Engineer: Start with the surface. The target is a DUF3788 family protein from a Christensenellaceae bacterium, and the binder is a nanobody. What does the nanobody cover?

Analyst: A face built mostly of strands, edged by loops. It mixes exposed aromatic side chains with charged ones, both basic and acidic, so a binder can use greasy contact and charge pairing side by side.

Engineer: Here are the two chains, each numbered straight through from its first residue rather than by an antibody scheme.
Target sequence: MEKQLTDSAIYPDSSVIKQALGRHYEWYEKFMAGVSEKGLSAEWRYYNDSKSWLCKVVQKKKTVCWLSVWDTGLMLTFYFTEKTIEGINQLNI
Starting nanobody, the first incumbent: QVQLQESGGGLVQAGGSLRLSCAVSGITFSDYGMYWYRQAPGKQRELVAIILPEGTTHYADSAKGRFTISRDNTKNTVYLQMDNLKPEDTAVYYCNADRGFPDYWGQGTQVTVSS

Structure prediction before any mutation:
Amino acid sequence: MEKQLTDSAIYPDSSVIKQALGRHYEWYEKFMAGVSEKGLSAEWRYYNDSKSWLCKVVQKKKTVCWLSVWDTGLMLTFYFTEKTIEGINQLNI
Amino acid sequence: QVQLQESGGGLVQAGGSLRLSCAVSGITFSDYGMYWYRQAPGKQRELVAIILPEGTTHYADSAKGRFTISRDNTKNTVYLQMDNLKPEDTAVYYCNADRGFPDYWGQGTQVTVSS
């Protein structure tokens, strides 16, 4: 797996994300529509520790999950809790 | 470069207390969930405590009521206050930082509780 969206000078608008995801772009559109439908917000920022753009999905001030773009598709990750002690960190679609 | 450095371990009598610290550099600390795990000889590594970015905490049953996890985002540091220590708390304690993949681990600090 190779991480995408690694240039801090290139904001990941829809055209940038479509180019990075190719055939997987439809899943991104459906996911973002679902985020909007549920009253959540999504925020792309470049993070120096990951050297990539990541999307933070937020309900009010609480982070719900993170979205990252890879050459193999989208990765959705959540904070690990006691109820998910087996190390939940992706739902690949 | 990401670094997690545990400290505060040592030898303590049963019923005593220790405070572990984990100093973190090279990440956006405030976005990470912070975790304490422990591993006793011959046993699998087990979760002890969780503190999420907004301050929500979770504890393993063995730690509830005796251990308190806290974090200071201005110092990029997570803490584990361990009170009323028991011999069965003897283990190497590891801190872990997670925001999905990848996560990061410290090298661990030994805690030894004598009877």
């Amino acid at each position: 797996m190779e991480k995408q969206l690694t240039d801090s000078a290139i904001y990941p608008d829809s055209s940038v994300i479509k180019q990075a995801l190719g055939r997987h772009y439809e899943w991104y559109e459906k996911f973002m529509a679902g985020v909007s439908e549920k009253g959540l917000s999504a925020e792309w920022r470049y993070y120096n520790d990951s050297k990539s753009w990541l999307c933070k999905v937020v309900q009010k001030k609480k982070t719900v999950c993170w979205l990252s773009v890879w050459d193999t598709g989208l990765m959705l990750t959540f904070y690990f809790t006691e109820k998910t002690i087996e190390g939940i960190n992706q739902l690949n679609i | 470069q990401v670094q997690l450095q545990e400290s505060g371990g040592g030898l303590v009598q049963a019923g005593g207390s220790l405070r572990l610290s984990c100093a973190v550099s090279g990440i956006t600390f405030s976005d990470y969930g912070m975790y304490w795990y422990r591993q006793a000889p011959g046993k699998q590594r087990e979760l002890v405590a969780i503190i999420l970015p907004e301050g929500t905490t979770h504890y393993a049953d063995s730690a509830k009521g005796r251990f308190t996890i806290s974090r200071d985002n201005t110092k990029n540091t997570v803490y584990l206050q361990m009170d009323n220590l028991k011999p069965e708390d003897t283990a190497v304690y590891y801190c872990n930082a997670d925001r999905g993949f990848p996560d990061y681990w410290g090298q661990g600090t030994q805690v030894t509780v004598s009877s």

Analyst: Structures and gains or losses in binding alike are computed here, not measured, and whether any of these designs really binds is unknown. In the starting model, the binder's Asp31 pairs with target Lys56 and its Arg99 with target Asp49. Binder Phe101 lies against target Trp70, while Leu52 and Pro53 rest on target Tyr79.

Engineer: Take p.Asp31Thr + p.Gly100Pro. What do the old residues do, and is the variant a worse binder than the incumbent?

Analyst: Asp31 has its salt bridge to Lys56, contact with Trp66 and a backbone hydrogen bond to Tyr79. Gly100 only grazes Thr77. No, the variant is predicted to bind about the same, so the incumbent stays. The binder sits differently: Thr31 has only a faint contact with Asn48, while Pro100 lies against Tyr47 and Trp66. Perhaps the proline's new contacts offset the lost charge pair.

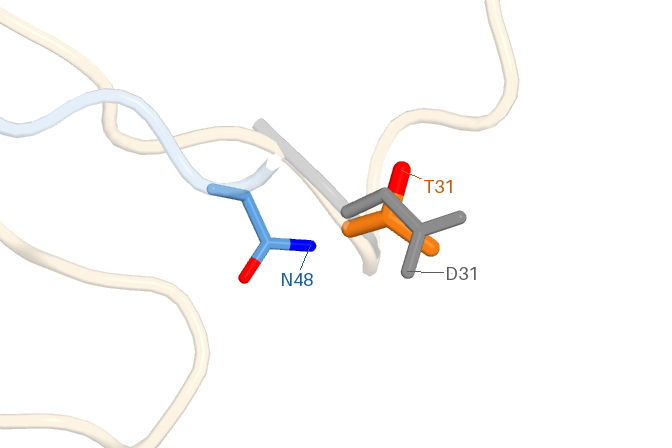
Close-up of p.Asp31Thr near target Asn48, with the old side chain in gray, the new one in orange and the target in blue; the old binder is laid onto the new pose. Here and below, any dashes link polar atoms that lie close in one sampled model; a bond that most other predictions lack is treated as absent in the text.

Engineer: Next, p.Ile50Arg + p.Leu52Met, again on the starting design. Is this variant a stronger binder or a weaker one?

Analyst: Ile50 touches Thr81 and Leu52 touches Tyr79. The variant is predicted to be the weaker binder, and the incumbent stays. Yet Arg50 keeps Thr81 and adds a salt bridge to Glu82, and Met52 still covers Tyr79. Thr28 loses its backbone hydrogen bond to Asp49, but other contacts appear, so the contacts don't really explain the drop.

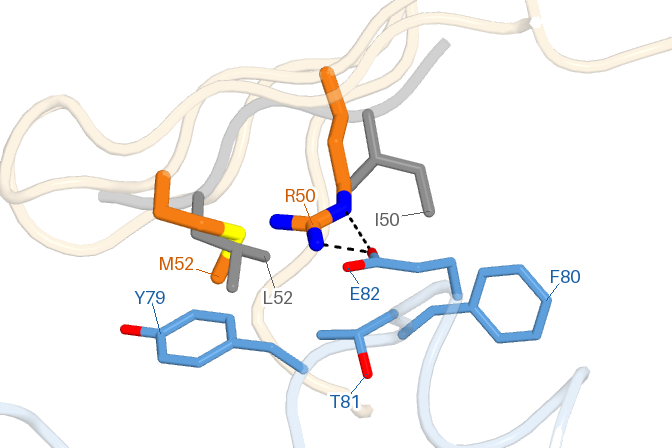
Close-up of p.Ile50Arg + p.Leu52Met with target Tyr79, Phe80, Thr81 and Glu82.

Engineer: Now p.Ile27Thr + p.Gly33Phe. Would swapping the incumbent for this variant improve our hit?

Analyst: Ile27 rests on Asp49, and Gly33 has only a marginal contact with Tyr79. Yes, the prediction is an improvement, and the variant becomes the incumbent. Thr27 keeps Asp49 and adds a hydrogen bond to it. Phe33 reaches Thr63, Trp66, Phe78 and Tyr79, and the whole pose moves a little. A likely reason is the aromatic surface Phe33 adds where glycine has no side chain, though the two mutations are not separated.

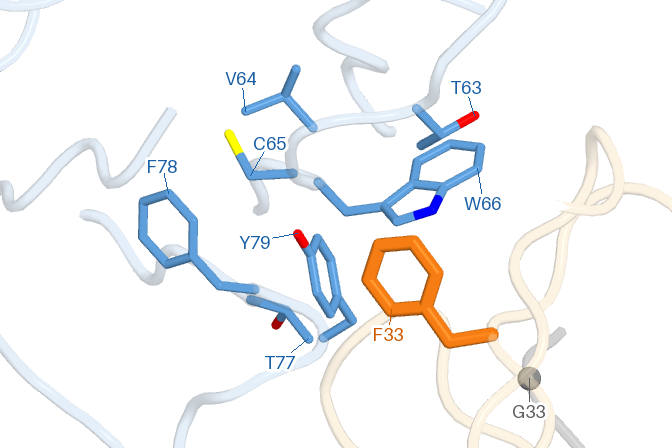
Close-up of p.Gly33Phe with target Thr63, Val64, Cys65, Trp66, Thr77, Phe78 and Tyr79.

Engineer: On that new incumbent, p.Gly26Asn + p.Phe101Ala. Would it outcompete the incumbent for the target?

Analyst: Gly26 sits at the fringe, near Asp49. Phe101 covers Met1, Trp70 and Met75. Plausibly not; the two are predicted to be evenly matched, and the incumbent stays. Asn26 remains at the fringe. Ala101 gives up the old contacts, but touches Leu54 and makes a backbone hydrogen bond to Lys3. Thr28 and Tyr32 also gain hydrogen bonds to Asp49, which may help make up for the missing ring.

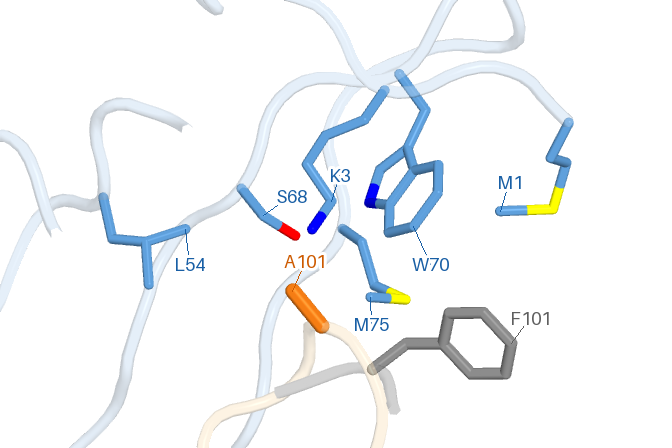
Close-up of p.Phe101Ala with target Met1, Lys3, Leu54, Ser68, Trp70 and Met75.

Engineer: A single mutation, p.Phe33Trp. Is it correct to say that this variant outperforms the incumbent?

Analyst: Phe33 is the residue lying among Thr63, Trp66, Phe78 and Tyr79. Incorrect; it is predicted to underperform by a wide margin, and the incumbent stays. The prediction settles on no reliable placement for the variant, so there are no new contacts to read. Tryptophan is aromatic too, so its larger size is the likelier problem.

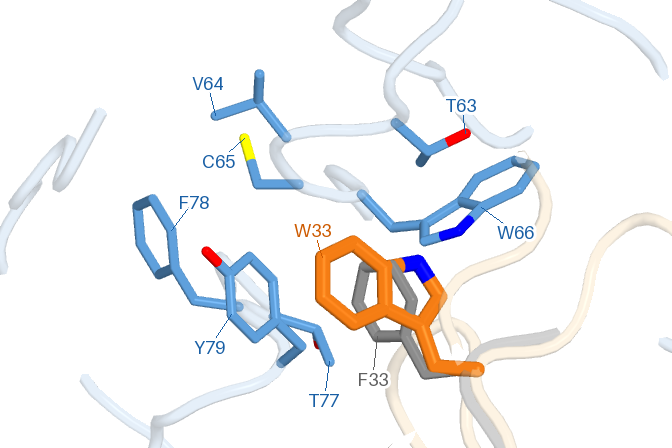
Close-up of p.Phe33Trp, laid onto the earlier design's pose, with target Thr63, Val64, Cys65, Trp66, Thr77, Phe78 and Tyr79.

Engineer: Then p.Tyr35Arg + p.Leu52Lys. Would you expect it to destabilise the complex?

Analyst: Tyr35 lies on Tyr79, and its side chain hydrogen-bonds to that residue's backbone. Leu52 touches Lys62 and Tyr79. Yes, the complex is predicted to be strongly destabilised, and the incumbent stays. Again no trustworthy pose emerges. One plausible factor is charge: Lys52 would bring a positive group to a spot beside Lys62. The pair can't be untangled.

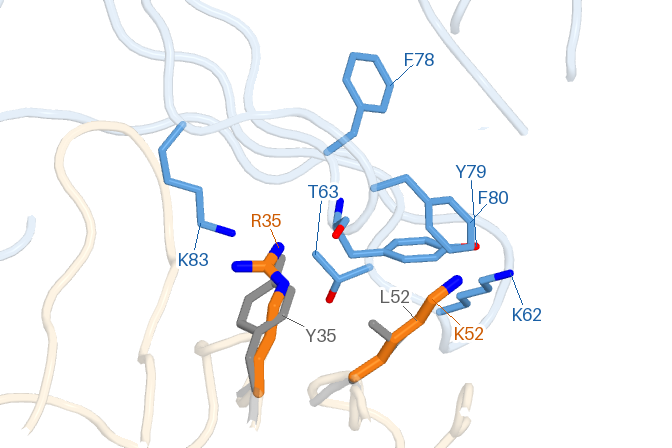
Close-up of p.Tyr35Arg + p.Leu52Lys, laid onto the earlier design's pose, with target Lys62, Thr63, Phe78, Tyr79, Phe80 and Lys83.

Engineer: p.Tyr32Asn + p.Asp98Asn. Is this a worse binder than the incumbent?

Analyst: Tyr32 has a slight contact with Asp49, whereas Asp98 forms a salt bridge with Lys83. No, it is predicted to bind better, and it becomes the incumbent. Asn32 holds no lasting contact, and Asn98 only brushes Thr77. The gains are next door: Asp31 adds a salt bridge to Arg45 and a hydrogen bond to Tyr47, and Thr28 also meets Tyr47. Those may outweigh the lost Lys83 pairing, but neither mutation can take the credit alone.

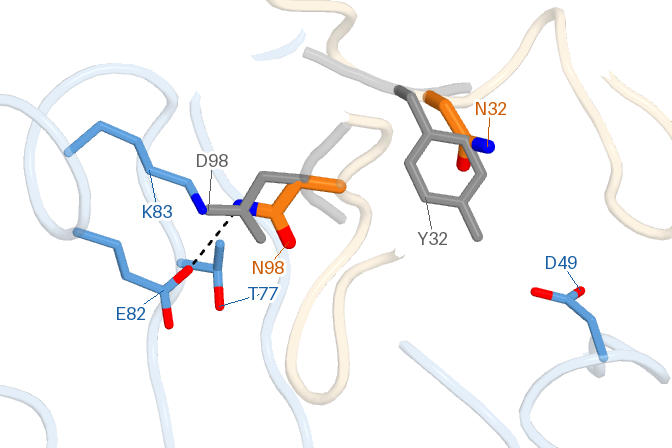
Close-up of p.Tyr32Asn + p.Asp98Asn with target Asp49, Thr77, Glu82 and Lys83.

Engineer: From there, p.Asn98Thr alone. Stronger or weaker than the incumbent?

Analyst: Asn98 has just that light touch on Thr77. The variant is predicted to be the stronger binder, and it takes over as incumbent. Thr98 makes an equally light touch, now on Lys83. With so little contact before or after, the interface doesn't explain the gain.

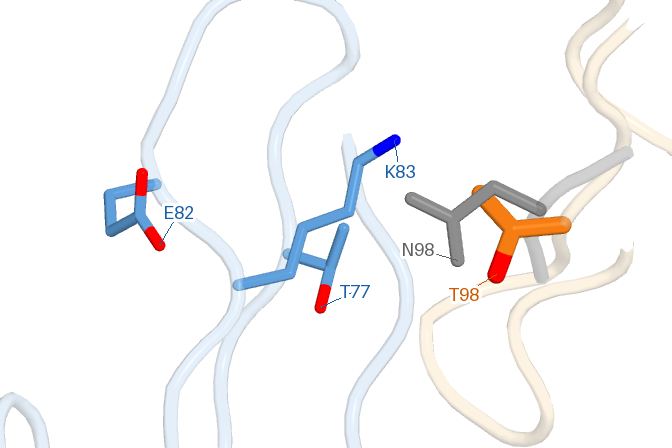
Close-up of p.Asn98Thr with target Thr77, Glu82 and Lys83.

Engineer: p.Phe33Ala + p.His58Gly. Would swapping it in improve our hit?

Analyst: Phe33 covers Thr63, Trp66, Phe78 and Tyr79, and His58 also rests on Tyr79. No, the prediction is a severe setback, and the incumbent stays. Ala33 keeps only Tyr79, and Gly58 just grazes Leu91. The pose shifts, and Asp31 loses its salt bridge to Arg45. The likely reason is lost contact surface, since both new residues are small.

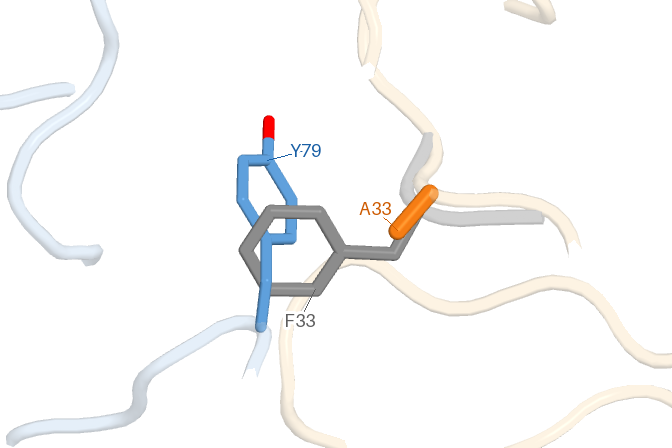
Close-up of p.Phe33Ala with target Tyr79, the old binder laid onto the new pose.

Engineer: p.Asn32Tyr + p.Gly55Asp. Would this one outcompete the incumbent?

Analyst: Neither Asn32 nor Gly55 has a steady contact with the target. No, plausibly it would lose; weaker binding is predicted, and the incumbent stays. Tyr32 gains a hydrogen bond to Asp49, while Asp55 still touches nothing. Asp31 loses its Arg45 salt bridge and its contact with Tyr47. One new hydrogen bond may not repay that, though this variant can't say which mutation is at fault.

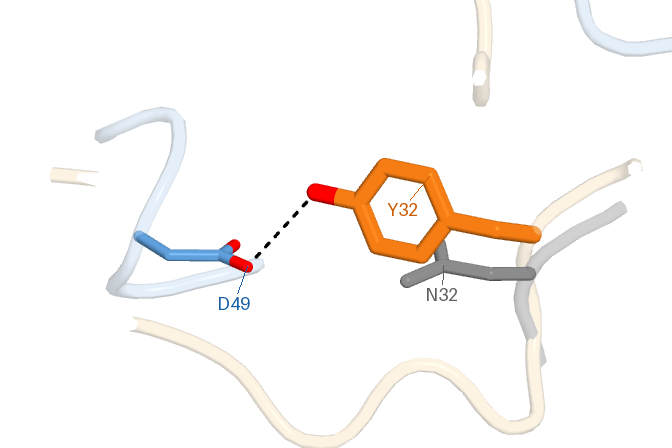
Close-up of p.Asn32Tyr with target Asp49.

Engineer: p.Asp31Ser + p.Phe101His. Is it correct that it outperforms the incumbent?

Analyst: Asp31 pairs with both Arg45 and Lys56, hydrogen-bonds to Tyr47 and touches Trp66. Phe101 lies on Lys3, Ser50, Trp70 and Met75. Incorrect; it is predicted to underperform, and the incumbent stays. Ser31 keeps only Trp66, and His101 keeps Trp70 and Met75. Arg99 gains a hydrogen bond to Ser50. A likely contributor is that serine has no charge to offer the two basic residues.

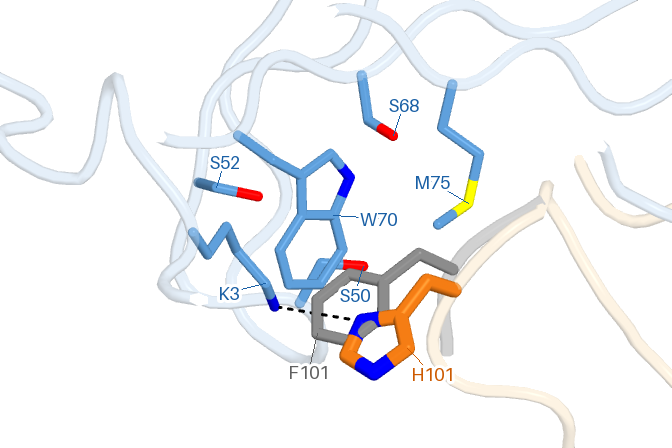
Close-up of p.Phe101His with target Lys3, Ser50, Ser52, Ser68, Trp70 and Met75.

Engineer: p.Asn32Tyr by itself. Does it destabilise the complex?

Analyst: Asn32 has no steady target contact to lose. Yes, the complex is predicted to be much less stable, and the incumbent stays. Tyr32 again hydrogen-bonds to Asp49, but Thr27 loses its own bond there, Thr28 leaves Tyr47 and Asp31 loses Arg45. The bulkier side chain may disturb its neighbours. Here the mutation stands alone, so the loss belongs to it.

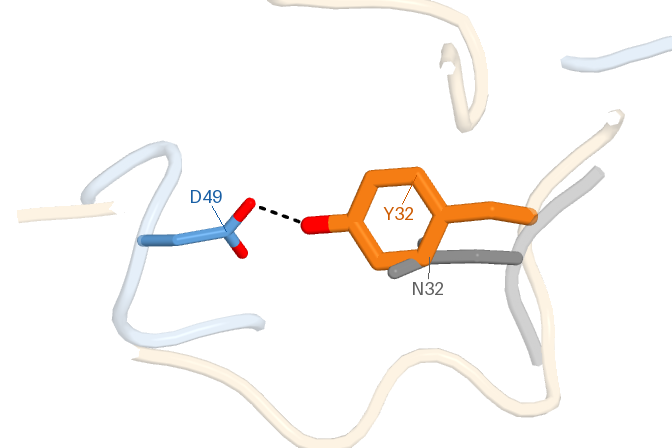
Close-up of p.Asn32Tyr, made as a single mutation, with target Asp49.

Engineer: p.Arg99Ile + p.Tyr104Arg. A worse binder than the incumbent?

Analyst: Arg99 has its salt bridge to Asp49 and lies against Tyr47, Leu54 and Trp66. Tyr104 hydrogen-bonds to Asp49. Yes, it is predicted to bind far worse, and the incumbent stays. No dependable pose is found. Isoleucine is uncharged and cannot pair with Asp49, which may be part of the reason.

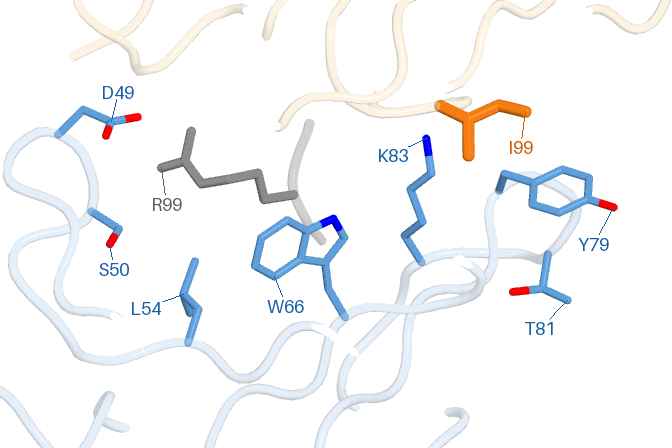
Close-up of p.Arg99Ile, laid onto the earlier design's pose, with target Asp49, Ser50, Leu54, Trp66, Tyr79, Thr81 and Lys83.

Engineer: p.Asp31Thr + p.Arg99Ser. Stronger or weaker?

Analyst: Asp31 serves Arg45 and Lys56, and Arg99 serves Asp49. The variant is predicted to be far weaker, and the incumbent stays. The model gives no clear placement. Both replacements are uncharged, so the likely cost is the salt bridges on both sides.

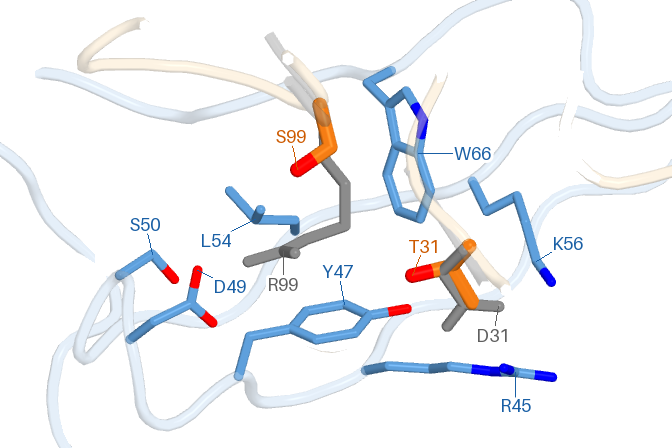
Close-up of p.Asp31Thr + p.Arg99Ser, laid onto the earlier design's pose, with target Arg45, Tyr47, Asp49, Ser50, Leu54, Lys56 and Trp66.

Engineer: p.Pro53Ser + p.Arg99Gln. Would that swap improve our hit?

Analyst: Pro53 touches Thr63, and Arg99 is in the place just described. No, a large setback is predicted, and the incumbent stays. Once more, the binder's position is unresolved. Glutamine is long and polar but neutral, so the missing charge opposite Asp49 is a reasonable suspect.

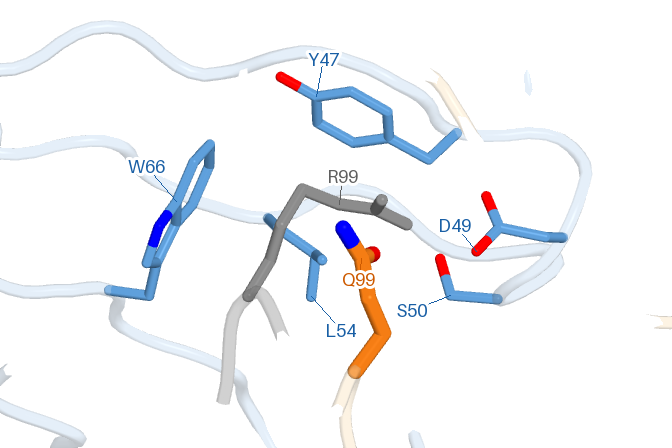
Close-up of p.Arg99Gln, laid onto the earlier design's pose, with target Tyr47, Asp49, Ser50, Leu54 and Trp66.

Engineer: p.Glu54Leu + p.Phe101Lys. Would it outcompete the incumbent?

Analyst: Glu54 lies along Lys61 and Lys62, and Phe101 covers Lys3, Ser50, Trp70 and Met75. No, plausibly it would lose, and by a large predicted margin; the incumbent stays. No firm pose comes out. Both changes make the binder less negative or more positive near target lysines, which may hurt.

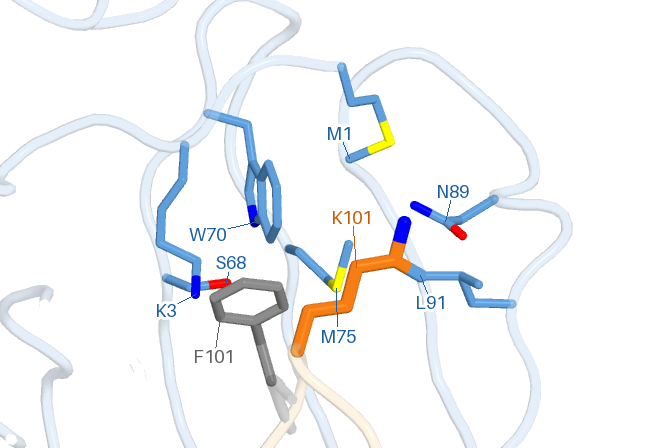
Close-up of p.Phe101Lys with target Met1, Lys3, Ser68, Trp70, Met75, Asn89 and Leu91.

Engineer: So which design is best overall?

Analyst: The one that p.Asn98Thr completed. It differs from the start by Thr27, Asn32, Phe33 and Thr98, and is predicted to bind far better than the start.
Best design: QVQLQESGGGLVQAGGSLRLSCAVSGTTFSDNFMYWYRQAPGKQRELVAIILPEGTTHYADSAKGRFTISRDNTKNTVYLQMDNLKPEDTAVYYCNATRGFPDYWGQGTQVTVSS

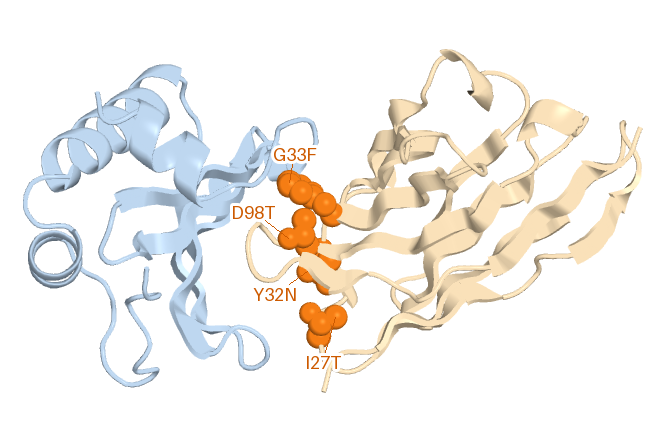
The whole complex, target in pale blue and binder in pale orange, with the side chains that differ from the start as orange spheres.

Engineer: What does this target want from a binder?

Analyst: The predictions favor phenylalanine at 33, against Thr63, Trp66, Phe78 and Tyr79. Tryptophan alone fails there, and alanine fails alongside a second change. Next to it, they favor a modest Asn32 over tyrosine, even though asparagine touches nothing steadily.

Engineer: And the charges?

Analyst: Keep arginine at 99, facing Asp49. Isoleucine, serine and glutamine all do far worse, though always with a partner mutation. Asp31 suits Arg45 and Lys56 in the best design. Its replacements there lose, also in company, yet threonine was tolerated in the starting design, in a different pose. Near Lys61 and Lys62, keeping Glu54 and avoiding added positive charge at 52 looks prudent, though neither position was tested alone.

Engineer: What about the remaining greasy contacts?

Analyst: Tyr35 and Leu52 cover Tyr79, and replacing both with basic residues is predicted to be ruinous. Phe101 suits Trp70 and Met75; histidine and lysine accompany losses, but alanine came out level in an earlier incumbent, so the ring is helpful rather than proven essential. At 98, threonine beats asparagine for reasons the contacts don't show. And a new contact is no guarantee: Arg50 gains a salt bridge and Tyr32 a hydrogen bond, yet both variants are predicted to lose.